The starting design is an antibody Fv, made of a heavy chain (HC) and a light chain (LC), set against a type II toxin-antitoxin system PemK/MazF family toxin from Pseudomonadota.

Target: MRWWPEPMAGDIAWCHFPDNVHPKPKPRPALIILTKEDDEGRIFVSVAYGTSQKTDRLYRGEFRVTKGEHPAAYASAGLSYDTKFDLSKTLDLPYNDDYFSVPNHAPHGQIPKLGTLHPSMVRIAAAAFAATRKQA

Starting design: VH: QVQLQESGPGLVKPSQTLSLSCTVSGGSVKSFFQLWSWIRQYPGKGLEWIGYITPSGSAVYNPSLKSRITISQHTSENQFSLKLNSVTVADTAVYYCARINLASIDDDGRVIWGQGTMVTVSS VL: QSVLTQPPSASGSPGQSVTISCTGTSSDVGGYDSVSWYQHHPGKAPKLIISEDDIRPSGVPDRFSGSKSGNTASLTVSGLQAEDEAEYYCSSYGGNSFFVFGGGTKLTVL

Structure prediction before any mutation:
Amino acid sequence: MRWWPEPMAGDIAWCHFPDNVHPKPKPRPALIILTKEDDEGRIFVSVAYGTSQKTDRLYRGEFRVTKGEHPAAYASAGLSYDTKFDLSKTLDLPYNDDYFSVPNHAPHGQIPKLGTLHPSMVRIAAAAFAATRKQA
Amino acid sequence: QVQLQESGPGLVKPSQTLSLSCTVSGGSVKSFFQLWSWIRQYPGKGLEWIGYITPSGSAVYNPSLKSRITISQHTSENQFSLKLNSVTVADTAVYYCARINLASIDDDGRVIWGQGTMVTVSS
Amino acid sequence: QSVLTQPPSASGSPGQSVTISCTGTSSDVGGYDSVSWYQHHPGKAPKLIISEDDIRPSGVPDRFSGSKSGNTASLTVSGLQAEDEAEYYCSSYGGNSFFVFGGGTKLTVL
């Protein structure tokens, strides 16, 4: 088991985001919302699920990064497809090779990084997160 | 629980570079929504936003100052810094660092300010 | 860069209500920019008293309230007390990712 170097909050990681059906599905873009360090120096991240499915529809807690609407943010995030992130479905994961793998062509070297969410998306992401905190 | 402390020289000569650091203590959580900011107040005047740096290292600057500003993060030292080039007497101010949190999971403050440090630009 | 306009001063007697305005444009305050209000006593750091137009942080008395209509945000201080004498600043943050502060309002308690 290999632990990765500490990422920055806002990084887009190549993440095997577990679910109740498949504990290690194929990797997807995941937005690192926050990082934590335990007493032993191990790095844990809270990640938001990224999907290229149904990016034309946004449900509560979702925001999207598309090549047409946000070309600079799309490029900065290292995306190959229009992607939406779901801030209602975050998960705390150990930042190791059980959950994160190096993307194809290793665009940032031998770390599980696709890119970084552009600062122009911070307000949009914050609004999506705030929507998850308000009552339905 | 999170505390911010400015440090740097209180006196700088005109045309030199003003360099300030902000040391962050407390808190173990680094969130994408945290904007690590610099704000100043000229004596007898209002507040002016200088700029901020995101946790991922992206800096955003006040357009009126952009050509003279550099904001950098120094994560291994739990610090972020301000450099302001080519200072004049007009840059004499109290300088604050602040953490501006655009979204918070709990109620421990949307904005946390440092205590402020007076910087005088004088020959 | 946007400029937020506040009256330079305001005053009221103890127990009265005072409203301080913060006027921007349809592209910032009148649009989707989030407006905050800060209280600043000389010699101290500013204190956030209203965020997101009308949200009062924990520990801020309920006599402080915020609102926004058209291009103008407003801070209302009801039941005015001597300790409310301070400088008050509005600020905005929006789609351009820039913060901007108003010029400040000196509130005097008579």
């Amino acid at each position: 088991m290999r632990w990765w170097p500490e990422p920055m909050a806002g990084d887009i990681a190549w993440c095997h985001f577990p679910d109740n059906v498949h504990p290690k599905p194929k990797p997807r873009p995941a937005l690192i919302i926050l990082t934590k360090e335990d007493d032993e120096g191990r790095i844990f991240v809270s990640v938001a699920y990224g999907t290229s499915q149904k990016t034309d529809r946004l449900y509560r807690g979702e925001f999207r990064v598309t090549k047409g609407e946000h070309p600079a943010a799309y490029a900065s995030a290292g995306l190959s497809y229009d992607t939406k992130f779901d801030l209602s479905k975050t998960l705390d994961l150990p930042y190791n090779d059980d959950y994160f793998s190096v993307p194809n062509h290793a665009p940032h070297g031998q770390i599980p990084k696709l890119g970084t969410l552009h600062p122009s998306m911070v307000r949009i992401a914050a609004a999506a997160f705030a929507a998850t905190r308000k009552q339905a | 629980q999170v505390q911010l402390q400015e440090s740097g020289p209180g006196l700088v000569k005109p045309s030199q570079t003003l360099s300030l650091s902000c040391t962050v203590s407390g808190g173990s959580v680094k969130s994408f929504f945290q904007l690590w900011s610099w704000i100043r107040q000229y004596p007898g005047k209002g507040l002016e936003w200088i700029g901020y740096i995101t946790p991922s290292g992206s800096a955003v600057y006040n357009p009126s100052l952009k050509s003279r500003i550099t904001i950098s993060q120094h994560t291994s030292e739990n610090q972020f810094s301000l450099k302001l080039n080519s200072v004049t007497v007009a840059d004499t101010a109290v300088y604050y660092c602040a953490r501006i949190n655009l979204a918070s999971i709990d109620d421990d403050g949307r904005v946390i300010w440092g205590q402020g440090t007076m910087v005088t630009v004088s020959s | 860069q946007s400029v937020l306009t506040q009256p330079p001063s305001a005053s009221g007697s103890p127990g009265q209500s005072v409203t301080i305005s913060c006027t921007g444009t349809s592209s910032d305050v009148g649009g989707y920019d989030s407006v905050s209000w800060y209280q600043h006593h000389p010699g101290k750091a500013p204190k956030l008293i209203i965020s997101e137009d009308d949200i009062r942080p924990s520990g801020v008395p309920d006599r402080f309230s915020g609102s926004k209509s058209g291009n103008t945000a407003s801070l209302t201080v009801s039941g005015l007390q001597a300790e409310d004498e301070a400088e008050y600043y509005c600020s905005s943050y929006g789609g351009n990712s820039f913060f901007v502060f108003g010029g400040g309002t000196k509130l005097t308690v008579l």

Residues are numbered sequentially along each chain, not by an antibody scheme. Every structure and outcome here comes from computational prediction, with nothing measured at the bench.

CDR-H1 lies along a target strand, where HC K30 and F32 form backbone hydrogen bonds with target T35 and I33. CDR-H2 covers target A9, T116 and P119. HC F33, L102, A103 and I105 meet a helical face bearing target V122, A125, A126 and F129, while LC Y93 rests against target R123. The starting design is the first running best.

Variant 1. What happens with D to T at LC position 33 and S to E at LC position 34, both in CDR-L1?

Result: The pair is predicted to be neutral, and the running best stays. Both original residues only graze target R123. LC T33 does likewise and LC E34 makes no lasting contact, so moving the negative charge along the loop yields no salt bridge.

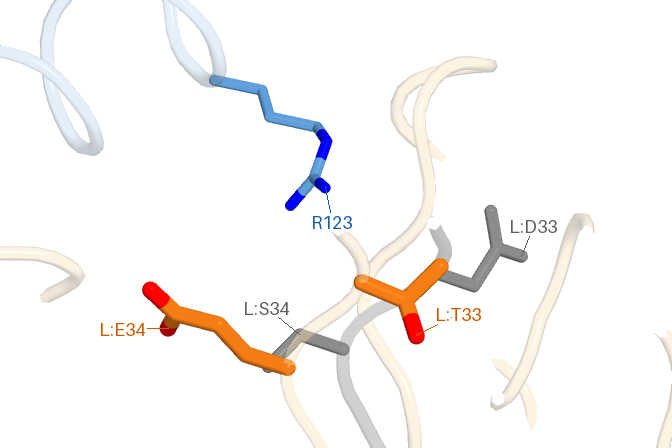
LC D33T and S34E near target R123, with old side chains gray, new ones orange and target residues blue. Each close-up shows one of several predicted models, with close polar atoms joined by dashes; a bond that most other predictions lack is treated as absent in the text.

Variant 2. How does the design fare with F to M at HC position 32 in CDR-H1 and L to F at HC position 102 in CDR-H3?

Result: It is predicted to bind far better and becomes the running best. HC M32 keeps the backbone bond to target I33 and the packing with A9 and I33, trading G10, L117 and V122 for target L31. A flexible methionine may fit beside the strand more easily than a rigid ring. HC F102 holds target V122 and adds R123, which also gains a salt bridge from LC E52. Neither mutation can be credited alone.

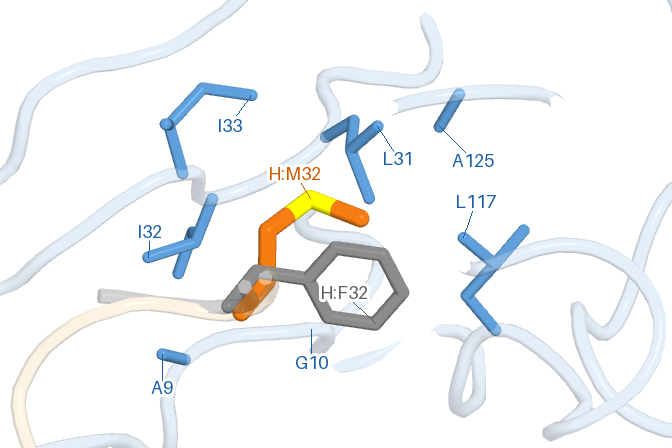
HC F32M among target A9, G10, L31, I33 and L117.

Variant 3. What follows from S to I at HC position 56 in CDR-H2 and Y to K at LC position 93 in CDR-L3?

Result: This variant comes out far behind in the prediction and is dropped. HC S56 had a backbone hydrogen bond to target A9 and touched T116, and LC Y93 lay against target R123. The variant cannot be placed reliably, so its contacts are unknown. Isoleucine may crowd the turn, or lysine may repel the arginine.

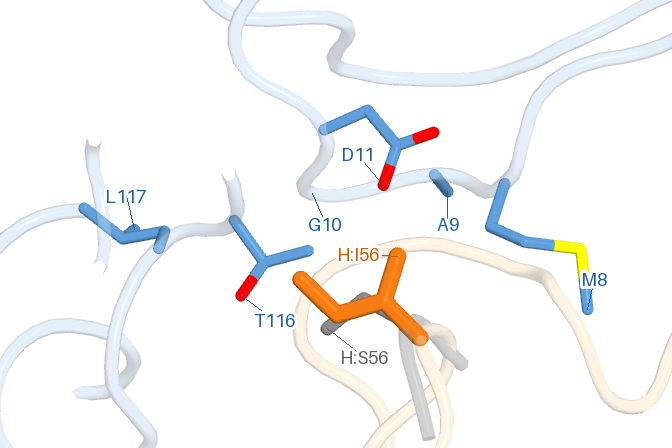
HC S56I near target A9 and T116, with the variant laid onto the earlier design's pose.

Variant 4. What about T to L at HC position 54 in CDR-H2 and G to E at HC position 109 in CDR-H3?

Result: The design is expected to be a stronger binder, and both mutations are carried forward. HC T54 touched target P119, and leucine reaches V122 as well, plausibly covering more of this nonpolar patch. Position 109 has no stable target contact before or after, though an indirect effect is possible. Elsewhere, HC A103 and I105 gain packing while the LC E52 salt bridge disappears.

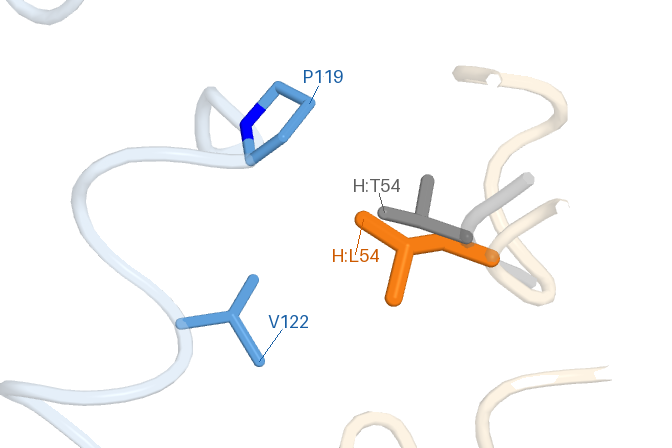
HC T54L beside target P119 and V122.

Variant 5. What is the effect of F to V at HC position 33 in CDR-H1 and A to Y at HC position 103 in CDR-H3?

Result: Binding is predicted to be much weaker, so neither is kept. HC F33 covered target A125, A126 and F129, and HC A103 sat against A126. No dependable binding arrangement emerges for the variant. Valine may leave a hollow over the helix, and tyrosine may be too large for the alanine's place.

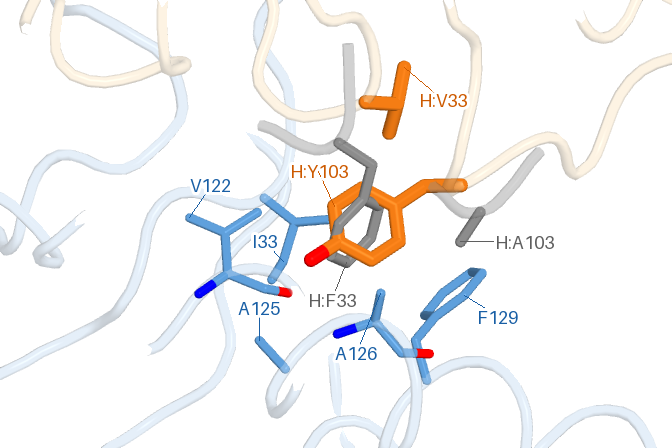
HC A103Y and F33V near target A125, A126 and F129, with the variant laid onto the earlier design's pose.

Variant 6. How do F to G at HC position 102 and Y to N at LC position 93 play out?

Result: They are predicted to be strongly deleterious and are discarded. HC F102 leaned on target V122, whereas glycine merely brushes A126. LC N93 still meets target R123, with a smaller side chain. Lost hydrophobic cover and a looser CDR-H3 are likely contributors.

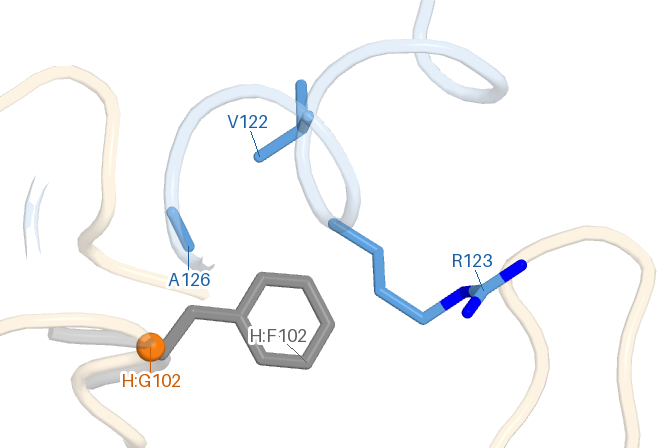
HC F102G near target V122, R123 and A126.

Variant 7. What happens with S to W at HC position 104 in CDR-H3 and Y to E at LC position 93?

Result: The variant is predicted to bind worse, and the running best holds. HC S104 skimmed target F129, and tryptophan only skims F129 and R133. LC E93 loses the tyrosine's close contact with target R123 and forms no salt bridge, suggesting that an opposite charge does not replace the ring's packing.

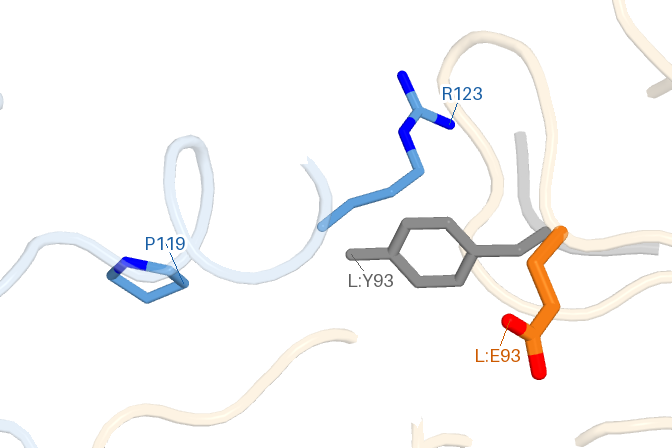
LC Y93E near target P119 and R123.

Variant 8. What comes of P to K at HC position 55 in CDR-H2 and A to G at HC position 103?

Result: A far weaker binder is expected, and both are set aside. The snug contacts of HC P55 with target A9 and HC A103 with target A126 give way to glancing ones. HC V60 and F102 also lose their packing, although LC D33 gains a salt bridge to target K134. Both mutations add flexibility, which may unsettle the loops.

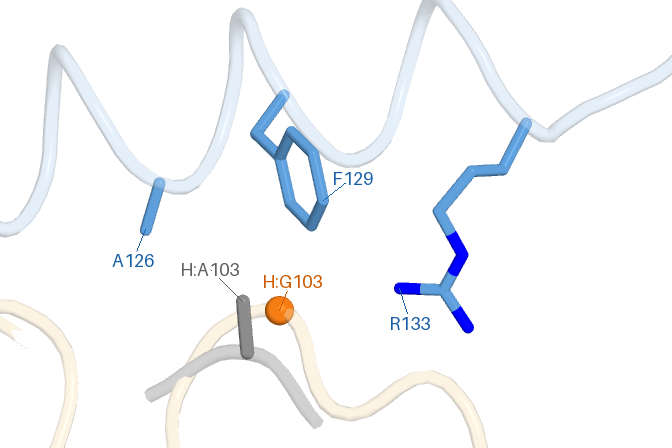
HC A103G near target A126, F129 and R133.

Variant 9. What about K to R at HC position 30 in CDR-H1 and F to L at HC position 102?

Result: This pair comes out ahead in the prediction and joins the running best. HC R30 keeps the backbone bond to target T35 but loses the lysine's salt bridge to E6. The restored leucine meets target V122, as phenylalanine did. These contacts do not explain the gain, but they show that the interface can do without a ring at 102.

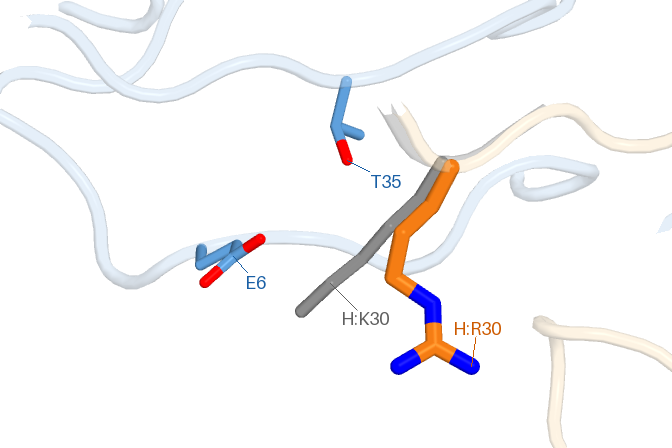
HC K30R near target E6 and T35.

Variant 10. How does the design respond to Y to F at LC position 93 and N to D at LC position 96, both in CDR-L3?

Result: It is predicted to bind about as well, so the running best is unchanged. Phenylalanine lies against target R123 as tyrosine did, suggesting that the hydroxyl is dispensable. Neither residue at LC 96 engages the target consistently.

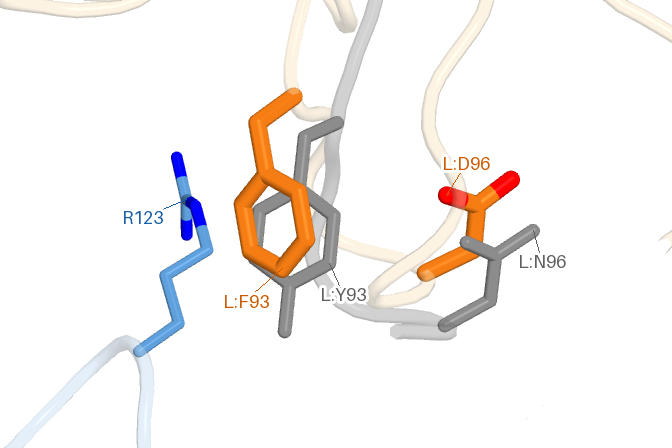
LC Y93F and N96D, shown with target R123.

Variant 11. What follows from F to R at HC position 33 and Y to R at LC position 93?

Result: The variant is predicted to bind far more weakly and is rejected. It has no trustworthy modelled position on the target. One arginine replaces the ring over nonpolar target A125, A126 and F129, and the other replaces the ring beside positive R123. Either mismatch could be responsible.

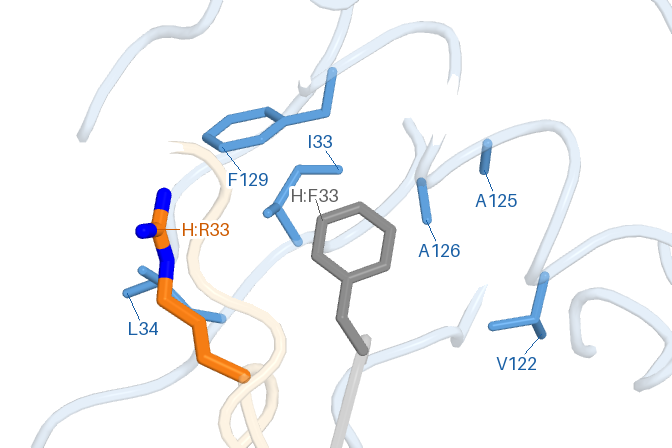
HC F33R near target A125, A126 and F129, with the variant laid onto the earlier design's pose.

Variant 12. What is the effect of S to Y at HC position 28 in CDR-H1 and S to E at LC position 34?

Result: The prediction is essentially level, and neither is kept. HC S28 lightly touched target T35 and K36, and LC S34 lightly touched R123. Neither replacement holds a contact, as fits positions on the rim.

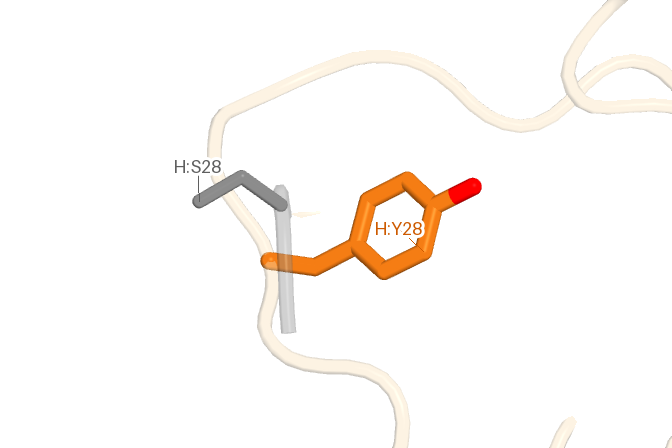
HC S28Y, with no target residue close enough to be drawn.

Variant 13. What happens with S to Y at HC position 31 in CDR-H1 and S to Y at HC position 58 in CDR-H2?

Result: Together they are predicted to be neutral and are not retained. HC Y31 turns a faint contact into packing with target I33 and L34. HC Y58 keeps target P119, adds T116 and hydrogen bonds to S76. Why these additions bring no gain is unclear.

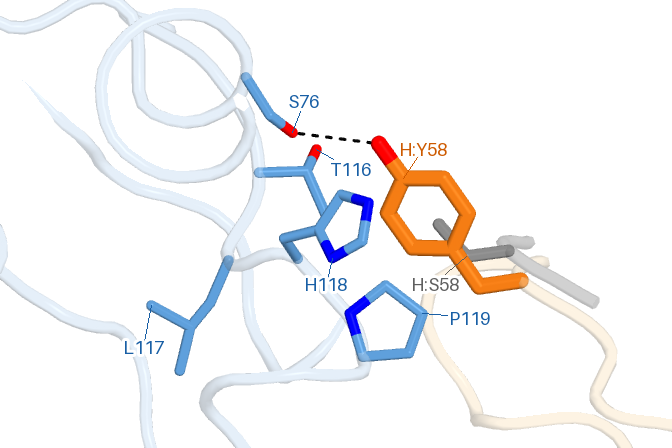
HC S58Y near target S76, T116 and P119.

Variant 14. How do S to L at HC position 31 and Y to F at LC position 93 fare?

Result: The design is predicted to bind more tightly and becomes the running best. HC L31 nestles against target I33 and L34, which serine hardly reached, and LC F93 stays on target R123. Since F93 was part of a neutral pair earlier, leucine is the likelier contributor, though it is not tested alone. Tyrosine reached the same residues without a gain, so the particular fit may matter.

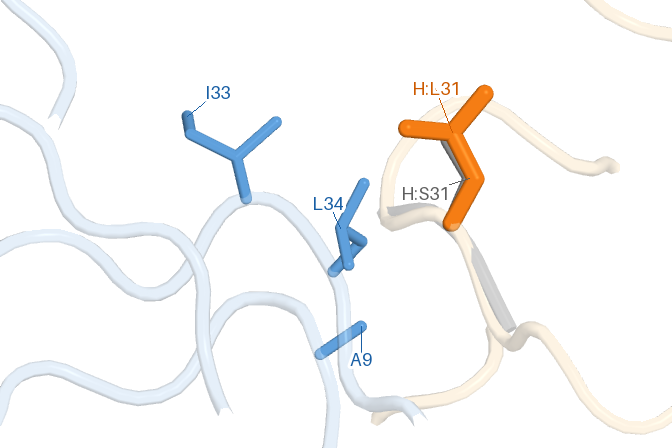
HC S31L near target A9, I33 and L34.

Variant 15. What comes of S to R at HC position 58 and A to V at HC position 103?

Result: Predicted binding is about unchanged, and the running best stays. HC R58 keeps target P119 and adds a hydrogen bond to S76. HC V103 extends the alanine's contact with target A126 to F129 and A130. Both seem to be accommodated without net benefit.

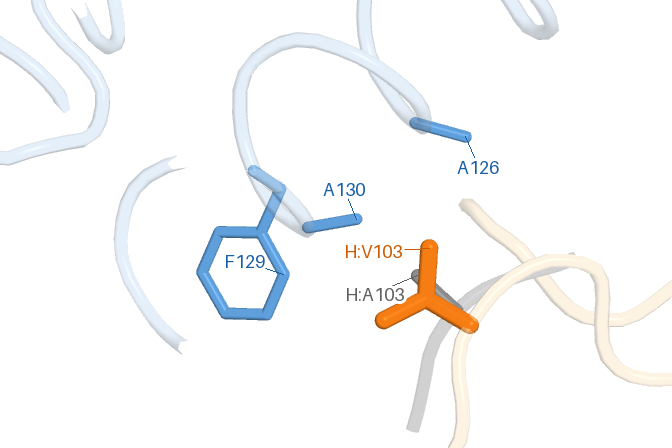
HC A103V against target A126, F129 and A130.

Variant 16. What about S to R at HC position 58 and D to S at LC position 33?

Result: The pair is predicted to be neutral and is not adopted. HC R58 meets target P119, as serine did. LC D33 forms a salt bridge with target R123 in the running best, while LC S33 only grazes it, so that bridge appears dispensable.

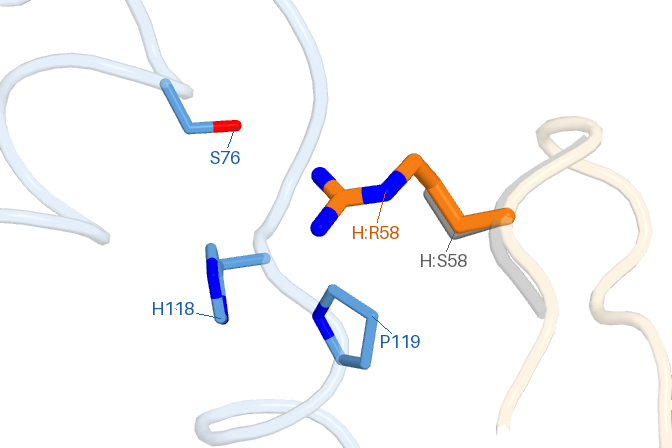
HC S58R near target S76, H118 and P119.

The overall best is variant 14, which has a confidently modelled interface and is predicted to bind far better than the start. It carries HC K30R, S31L, F32M, T54L and G109E, plus LC Y93F, with HC 102 back at leucine.

Final design: VH: QVQLQESGPGLVKPSQTLSLSCTVSGGSVRLMFQLWSWIRQYPGKGLEWIGYILPSGSAVYNPSLKSRITISQHTSENQFSLKLNSVTVADTAVYYCARINLASIDDDERVIWGQGTMVTVSS VL: QSVLTQPPSASGSPGQSVTISCTGTSSDVGGYDSVSWYQHHPGKAPKLIISEDDIRPSGVPDRFSGSKSGNTASLTVSGLQAEDEAEYYCSSFGGNSFFVFGGGTKLTVL

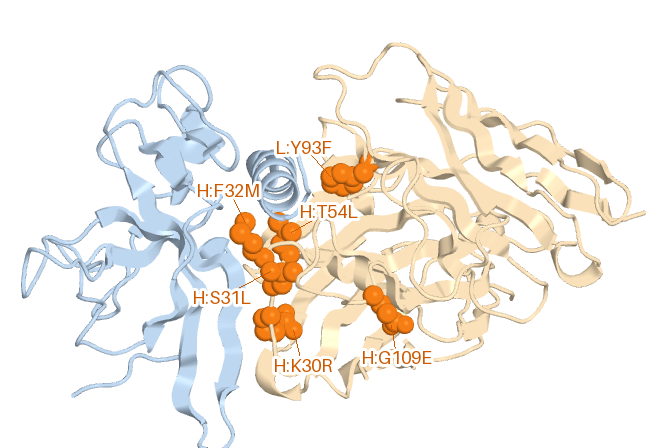
The final complex, with the target pale blue, the binder pale orange and side chains that differ from the start as orange spheres.

For this target, the predictions favor backbone pairing combined with well-fitted hydrophobic side chains. Along the strand, HC 30 and 32 hydrogen bond to target T35 and I33, with leucine at HC 31 and methionine at HC 32 supplying nonpolar cover. On the helical face, the favored pattern is phenylalanine at HC 33, leucine at HC 54 and 102, and alanine or valine at HC 103, covering target P119, V122, A125, A126 and F129. Target R123 appears best met by an aromatic ring at LC 93.

The predictions argue against charge at LC 93, replacing HC F33 with valine or arginine, glycine at HC 102 or 103, and disturbing HC P55 or S56, although each warning rests on paired mutations. Changes at HC 28 and 58 or LC 33, 34 and 96 show little predicted effect, even when they add a hydrogen bond or remove a salt bridge.